# Editing a minibinder against Cadherin-6

Cadherin-6 target sequence: EFYETFVCEKAKADQLIQTLHAVDKDDPYSGHQFSFSLAPEAASGSNFTIQDNKDNTAGILTRKNGYNRHEMSTYLLPVVISDNDYPVQSSTGTVTVRVCACDHHGNMQSCHAEALIHPLEVLFQ

Starting binder sequence: SRLMFGPFNFEEDIAELKNELEQLRRNADEDDAEDRRKIRALERMIERYERRWEKDMRLLARQ

A model of the two together, with the target as the first chain:
């Protein structure tokens, strides 16, 4: 249940980096609407925001201009989804955001501390 | 109910939903209300995801 996504060191604030979607495994055809938010302990001071699109998806957006992988290479975002049933049910999962170096073309290169770009290493990141 | 979320890989996920819809249509009993309900729900979900994909593409183009 860990989801990993990536952000470019040169990203600007308010840029979409990943869209999430909600699934009800017990009734995937229910048509219920779910809401997304950051867990209360992470809501203030987060380096990313969760924007609920109100269509059972939500965007993870940057909150600042630039991320320095040598200061903080990985962020953990505890995301909560809730239904609007009675009683209300919710679930929490963690999204990992990894900071990567970017080239002039926007391609991410050094997503790990020791990562090197090698032809075979590009295969299936 | 078990609520989960995951990354939306819109092109791949939409293609998978369309394949599931095709399988449902092929196997469905036209007189079965539950089969019709599943088909309509999946059609609505695909439409919703395609709209989200288009909106996300517009946003990314402005970044």
């Amino acid at each position: 249940e860990f989801y990993e996504t990536f952000v470019c060191e040169k990203a600007k604030a308010d840029q979409l980096i990943q869209t999430l979607h909600a699934v009800d495994k017990d009734d995937p055809y229910s048509g219920h609407q779910f809401s997304f938010s950051l867990a209360p302990e992470a809501a203030s001071g987060s380096n990313f925001t969760i924007q609920d699109n109100k269509d059972n998806t939500a965007g993870i957006l940057t909150r600042k201009n630039g991320y320095n992988r040598h200061e903080m290479s990985t962020y953990l975002l505890p995301v909560v989804i809730s239904d609007n049933d009675y009683p209300v049910q919710s679930s929490t999962g963690t999204v990992t955001v990894r900071v990567c170096a970017c080239d002039h073309h926007g391609n991410m290169q050094s997503c790990h501390a020791e990562a090197l770009i090698h032809p075979l290493e590009v295969l299936f990141q | 109910s078990r609520l989960m979320f995951g990354p939306f890989n819109f092109e791949e996920d939409i293609a998978e939903l369309k394949n599931e819809l095709e399988q449902l249509r092929r196997n469905a009993d036209e007189d079965d209300a539950e089969d019709r309900r599943k088909i309509r729900a999946l059609e609505r979900m695909i439409e919703r995801y395609e709209r989200r994909w288009e909106k996300d593409m517009r946003l990314l183009a402005r970044q």

Every structure and binding outcome here comes from prediction, and none from measurement.

## 1. Binder positions 2, 20 and 48

What does Arg2→His/Glu20→Pro/Arg48→Asn do to the starting design, our first parent? Predicted affinity is essentially unchanged, so the parent stays. His2 keeps the backbone pairing with target Lys25 and adds hydrogen bonds to target Asp26. Pro20 and Asn48 give up hydrogen bonds to the target's Tyr29 and Asp55, respectively. The gains and losses may cancel.

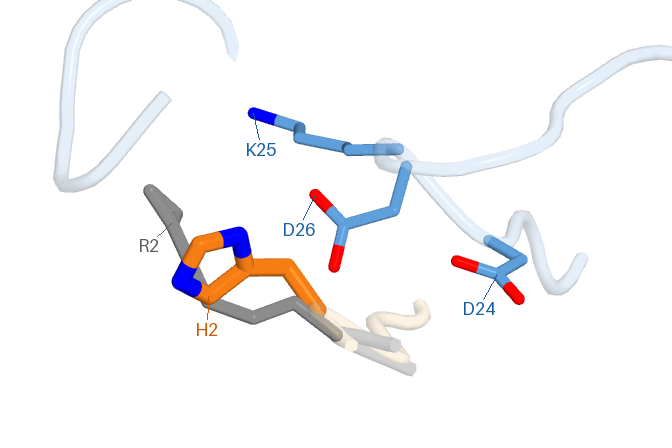
Arg2→His near target Asp24, Lys25 and Asp26, with the old side chain gray, the new one orange and the target's residues blue. The close-ups each come from a single predicted structure, whose polar contacts are dashed; the text goes by what most predictions agree on, which may be fewer bonds.

## 2. Binder positions 13, 52 and 59

How does Asp13→Asn/Arg52→Thr/Leu59→Ile fare? The calculation strongly disfavors it and cannot place the binder reliably. In the parent, Asp13 only grazes target His21, Leu59 rests against target Leu16, and Arg52 forms a salt bridge with target Asp55. Short, neutral threonine cannot replace that bridge, a plausible cause, though the edits are not separated here.

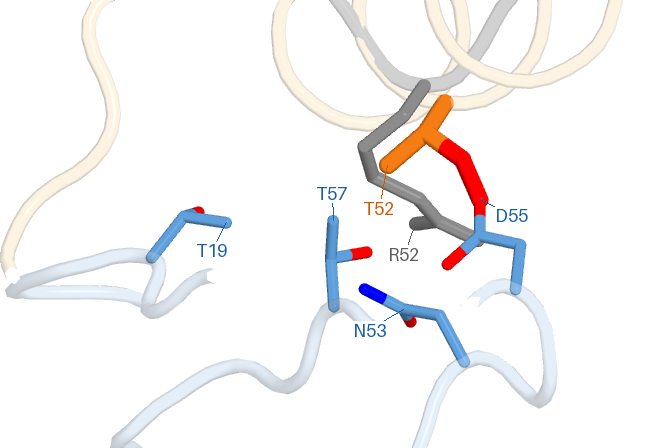
Arg52→Thr beside target Thr19, Asn53, Asp55 and Thr57.

## 3. Binder positions 41, 56 and 63

Does the binder benefit from Ala41→Leu/Asp56→Tyr/Gln63→Tyr? No, it is far inferior by the score, and its position on the target becomes uncertain. The parent's Ala41 sits against target Tyr29, while Asp56 and Gln63 hydrogen-bond to target Thr19 and the backbone of target Leu16. All the replacements are bulkier, so crowding or lost bonds could be responsible.

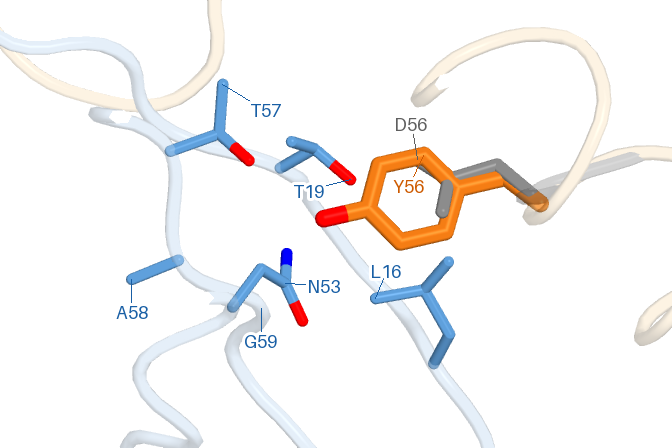
Asp56→Tyr laid onto the parent's pose, near target Leu16, Thr19, Asn53 and Thr57.

## 4. Binder positions 20, 49 and 52

What follows from Glu20→Ala/Tyr49→Phe/Arg52→Tyr? Predicted affinity decreases sharply, and no dependable complex emerges. The edits remove the groups that bond to the target's Tyr29, His21 and Asp55, respectively. Candidate 1 tolerates losing the Tyr29 bond, so suspicion falls more on binder positions 49 and 52.

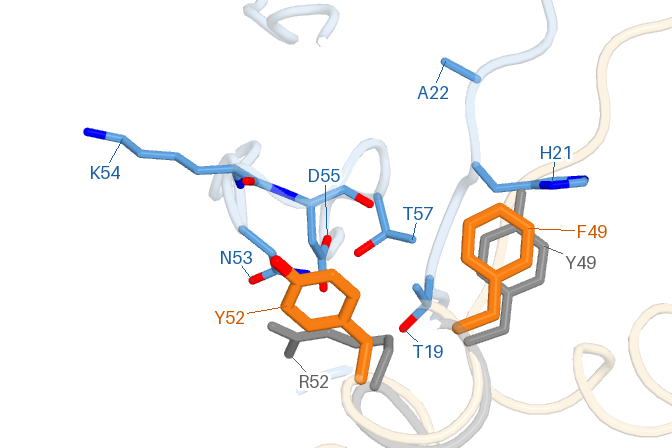
Arg52→Tyr and Tyr49→Phe overlaid on the parent's pose, near target His21, Asn53, Asp55 and Thr57.

## 5. Binder positions 4, 6 and 7

What happens with Met4→Val/Gly6→His/Pro7→Leu? The calculation favors this candidate, which becomes the parent. Val4 and His6 preserve the strand's backbone pairing with target Val23 and His21. His6 adds a hydrogen bond to target Tyr3, and Leu7 reaches target Gln18 as well as Tyr3. Glycine and proline are generally poor strand formers, so replacing them may also steady the strand, but no single edit can claim the gain.

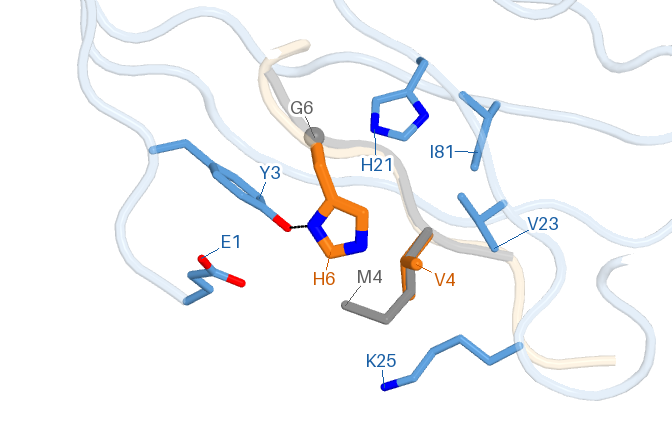
Met4→Val and Gly6→His among target Tyr3, His21, Val23 and Lys25.

## 6. Binder position 60

Does Leu60→Gln make a difference? Its predicted effect is neutral, and it is not kept. Glutamine lies against target Leu16 as leucine does, while binder Leu3 loses touch with target Ser82. Position 60 apparently does not need a fully hydrophobic side chain.

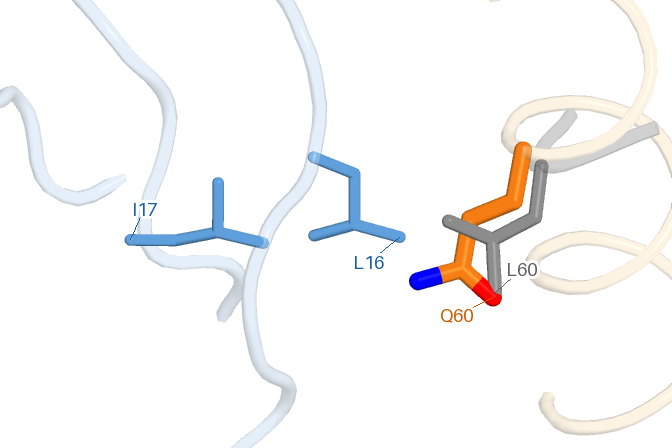
Leu60→Gln next to target Leu16 and Ile17.

## 7. Binder position 8

Where does Phe8→Met lead? Predicted affinity increases, giving a new parent. Met8 retains the backbone pairing with target Thr19 and contact with target His21, but lets go of target Leu20 and Thr57. Its backbone gains a hydrogen bond to target Gln18, while binder Ser1 loses one to target Asp26. A flexible side chain may let the strand's end settle better than a rigid ring does.

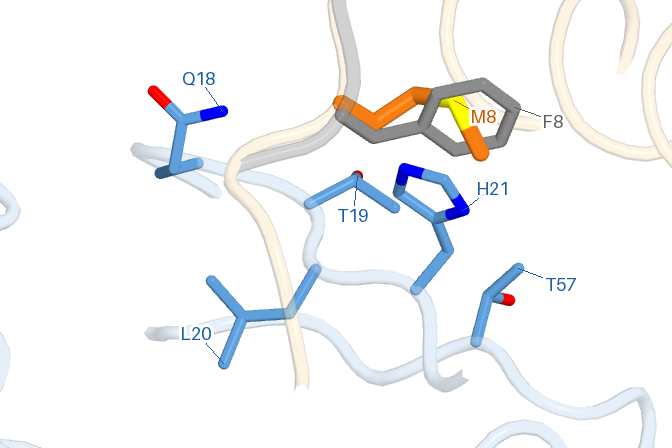
Phe8→Met with target Gln18, Thr19, Leu20, His21 and Thr57.

## 8. Binder position 59

How does Leu59→Trp compare with the parent? The two are about level by the score, so leucine stays. Tryptophan trades contact with target Leu16 for a hydrogen bond to the backbone of target Asp14, seemingly an even exchange.

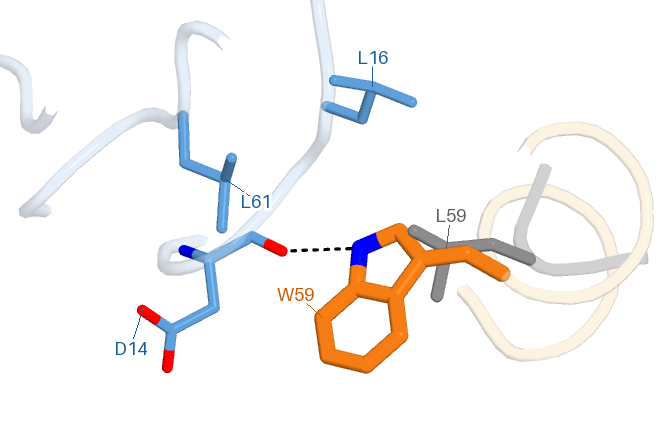
Leu59→Trp near target Asp14, Leu16 and Leu61.

## 9. Binder positions 2, 7 and 20

What is the effect of Arg2→His/Leu7→His/Glu20→Met? The predicted effect is strongly negative. His2 keeps the pairing with target Lys25, and Met20 touches target Tyr29 without the former hydrogen bond. His7 spreads beyond the target's Tyr3 and Gln18 to Glu4, Thr5 and Leu20, while binder His6 loses its packing against target His21. Partly burying a polar ring at position 7 may be costly, but the contacts do not clearly explain so large a drop.

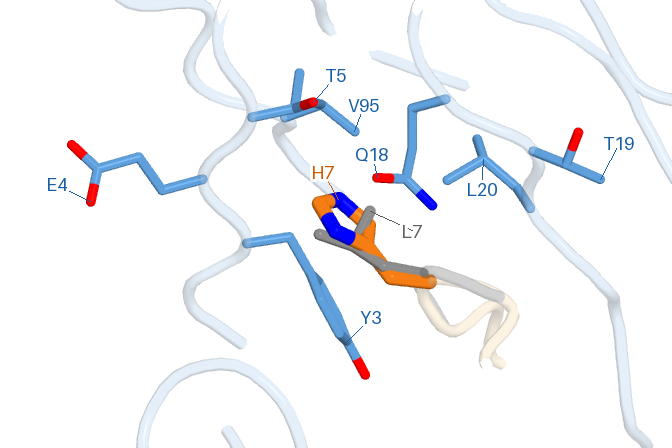
Leu7→His among target Tyr3, Glu4, Thr5, Gln18 and Leu20.

## 10. Binder positions 5, 13 and 52

Is Phe5→Trp/Asp13→Leu/Arg52→Leu an improvement? It is heavily disfavored by the calculation, which finds no trustworthy binding arrangement. The parent's Phe5 occupies a hydrophobic pocket formed by the target's Tyr3, Leu20, Val79, Ile81, Gly93 and Val95, where tryptophan may be too large. Leu52 also forfeits the salt bridge to target Asp55, and Leu13 replaces a residue with little contact.

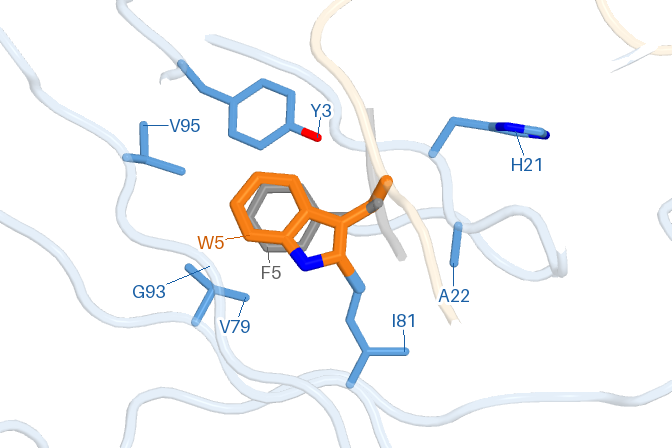
Phe5→Trp with target Tyr3, Val79, Ile81, Gly93 and Val95.

## 11. Binder positions 2, 13 and 48

What comes of Arg2→Leu/Asp13→Glu/Arg48→Phe? Predicted affinity decreases. Leu2 still pairs with target Lys25, and Glu13 makes no lasting contact. Phe48 leans on the target's His21, Asp55 and Thr57 but cannot form arginine's hydrogen bond. Binder Glu20 and Arg37 also lose their bonds to target Tyr29. The added nonpolar contact seems not to repay the polar losses.

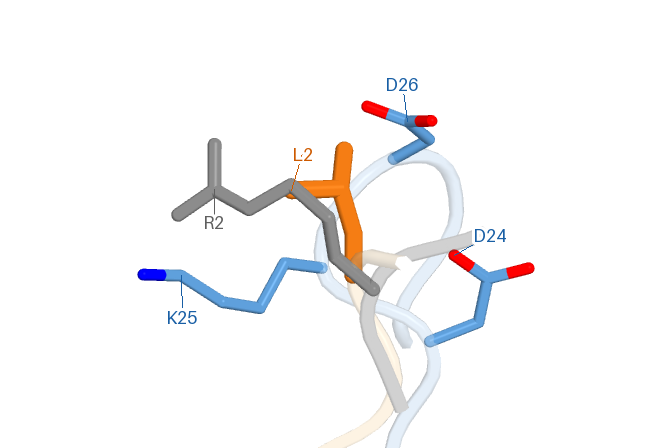
Arg2→Leu alongside target Asp24, Lys25 and Asp26.

## 12. Binder positions 20, 32 and 41

How does the calculation judge Glu20→Asp/Asp32→Ser/Ala41→Asn? This candidate is superior by the score and takes over as parent. Asp20 keeps the hydrogen bond to target Tyr29 and also nestles against it. Asn41 bonds to the backbone of target Tyr29 and Ser30, something alanine's methyl group cannot do. Binder Arg37 loses its bond to Tyr29, binder Asp13 gains one to target His21, and position 32 stays off the interface. A better polar match to the target loop is a reasonable inference, with the credit undivided.

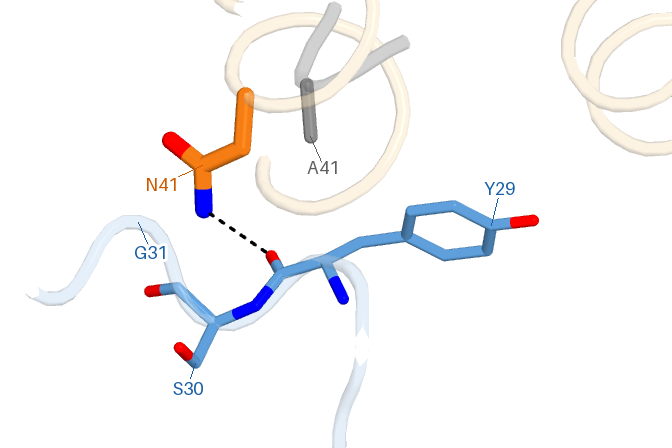
Ala41→Asn beside target Tyr29, Ser30 and Gly31.

## 13. Binder position 7

What does Leu7→Phe change? Predicted affinity holds roughly steady, and Leu7 remains. The ring extends to the target's Glu4, Thr5, Leu20 and Val95. However, binder His6 and Asp13 lose interactions with target His21, and binder Met8 loses its bond to target Gln18. Wider contact at one position may be paid for at others.

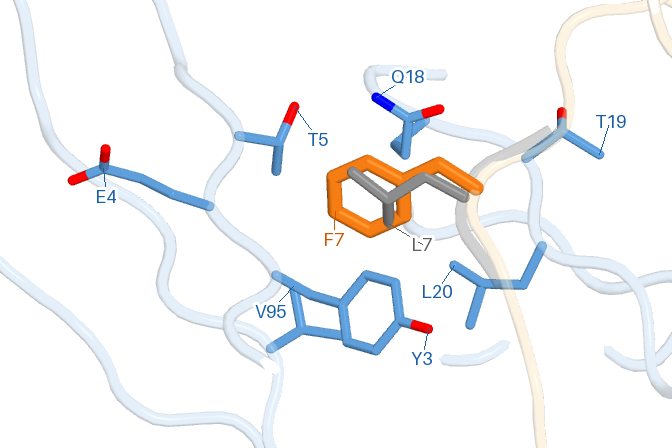
Leu7→Phe among target Tyr3, Glu4, Thr5, Gln18, Leu20 and Val95.

## 14. Binder positions 3, 7 and 41

How well does Leu3→Pro/Leu7→Pro/Asn41→Ala do? The predicted effect is large and negative. Pro3 still meets the target's Phe34 and Ile81 but leaves Asp24, Ser82 and Asp83, and neighboring binder Arg2 loses its backbone bonds to target Lys25 and Asp26. Proline may distort this end of the strand. The other edits restore starting residues: Pro7 keeps leucine's partners, while Ala41 drops the bonds to the target loop.

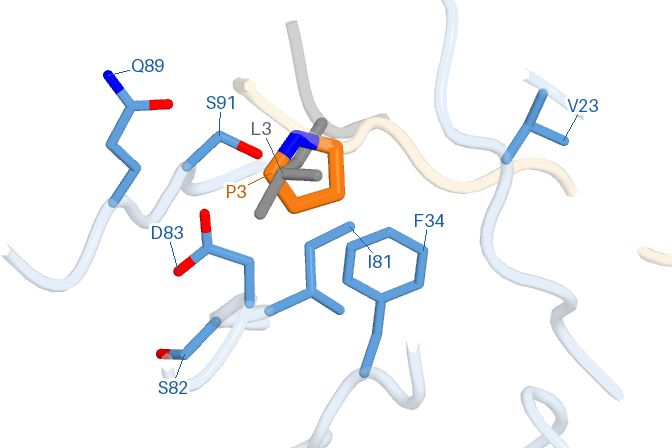
Leu3→Pro near target Phe34, Ile81, Ser82, Asp83 and Ser91.

## 15. Binder positions 5, 37 and 42

What about Phe5→Met/Arg37→Phe/Leu42→Tyr? The candidate is markedly inferior by the score. Met5 reaches most of the pocket but no longer packs against target Tyr3. Phe37 loses arginine's bond to the backbone of target Ser30. Tyr42 touches target Tyr29 as leucine does, but binder Asp20 no longer bonds to it. Both the pocket and the loop may contribute to the decline.

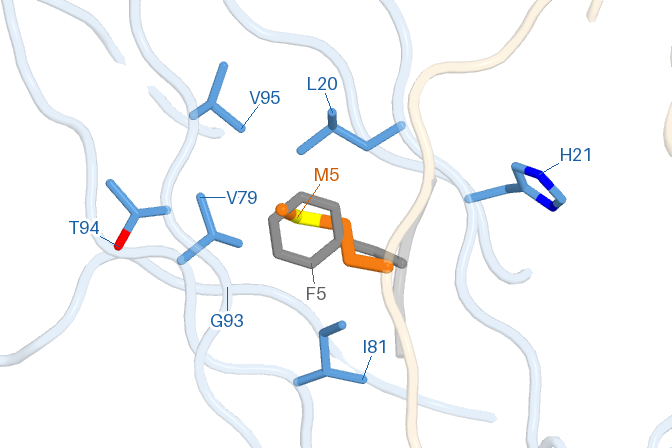
Phe5→Met with target Leu20, Val79, Ile81, Gly93 and Val95.

## 16. Binder position 38

Does Lys38→Leu shift the result? The calculation shows no real preference, and the parent stands. Leucine only brushes target Tyr29, against which lysine rests, and binder Asn41 slips away from target Gly31. These contacts appear to matter little.

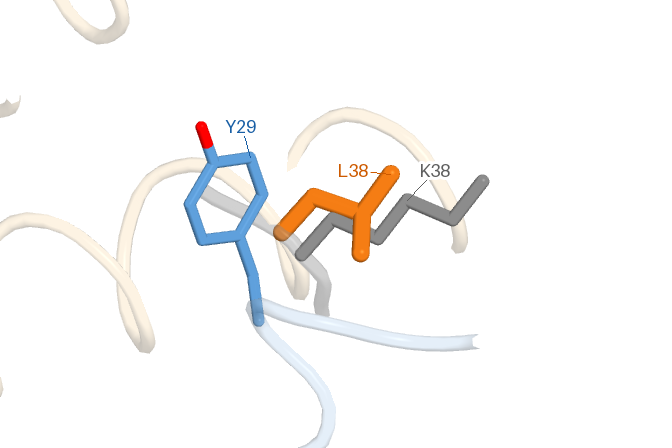
Lys38→Leu next to target Tyr29.

## 17. Binder position 52

What does Arg52→Met do alone? Predicted affinity decreases steeply. Methionine still touches target Thr57 but loses both target Asn53 and the salt bridge with target Asp55. Binder Asp13 also loses its bond to target His21. This isolated edit suggests that a long side chain is not enough without arginine's charged tip, which fits the poor candidates carrying threonine, tyrosine or leucine here.

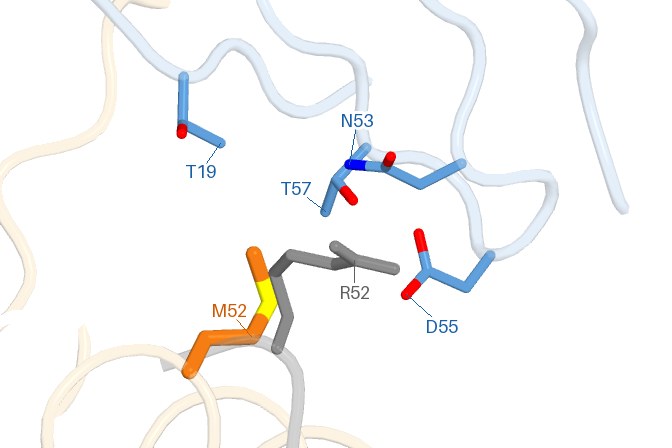
Arg52→Met beside target Thr19, Asn53, Asp55 and Thr57.

## 18. Binder positions 4, 5 and 48

How does Val4→Gln/Phe5→Asn/Arg48→Glu turn out? It is strongly disfavored by the calculation, with no reliable placement on the target. Asn5 would put a small polar group into the hydrophobic pocket, and Glu48 a negative charge beside target Asp55. Gln4 replaces a good strand former that lies against target Lys25. Any of these could contribute.

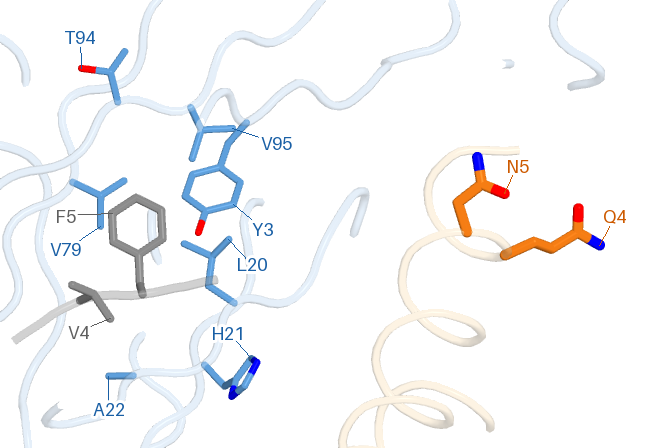
Phe5→Asn and Val4→Gln laid onto the parent's pose, near target Tyr3, Leu20, Val79 and Val95.

## The resulting binder and its target

Candidate 12 is the best overall, far superior to the start by the score and with a confidently predicted interface. It carries Met4→Val/Gly6→His/Pro7→Leu/Phe8→Met/Glu20→Asp/Asp32→Ser/Ala41→Asn.

Final binder sequence: SRLVFHLMNFEEDIAELKNDLEQLRRNADEDSAEDRRKIRNLERMIERYERRWEKDMRLLARQ

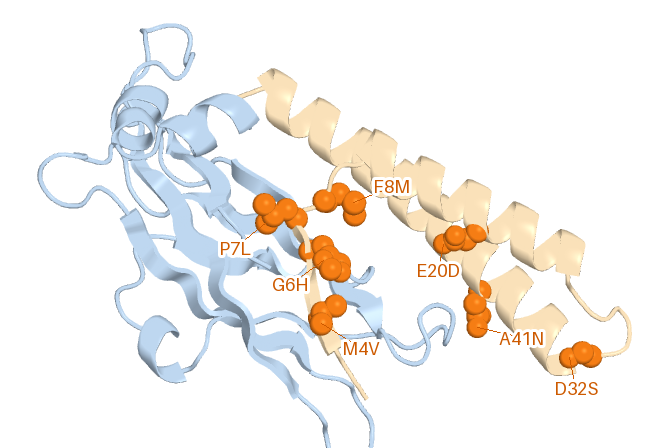
The whole final complex, with the target pale blue, the binder pale orange and side chains that differ from the start as orange spheres.

The predictions favor a binder whose residues 2 to 8 pair, backbone to backbone, with the target between Thr19 and Lys25. Hydrophobic Leu3 and Phe5 anchor this stretch, accompanied by Val4, His6, a nonpolar residue at 7 and flexible Met8. Candidates with proline at 3, histidine at 7 or any tested replacement for Phe5 fare badly, though always alongside other edits.

On the binder's helices, the clearest predicted requirement is Arg52 opposite target Asp55. The calculation also favors the pairing of small polar Asp20 and Asn41 at the target's Tyr29 loop. Binder Tyr49 and Asp56, which bond to target His21 and Thr19, seem worth keeping, although neither is tested alone. Binder positions 38, 59 and 60 each tolerate a single substitution without gain.

Above all, the predictions argue against neutralizing binder position 52, disturbing the Phe5 pocket, or adding bulk at the expense of existing hydrogen bonds.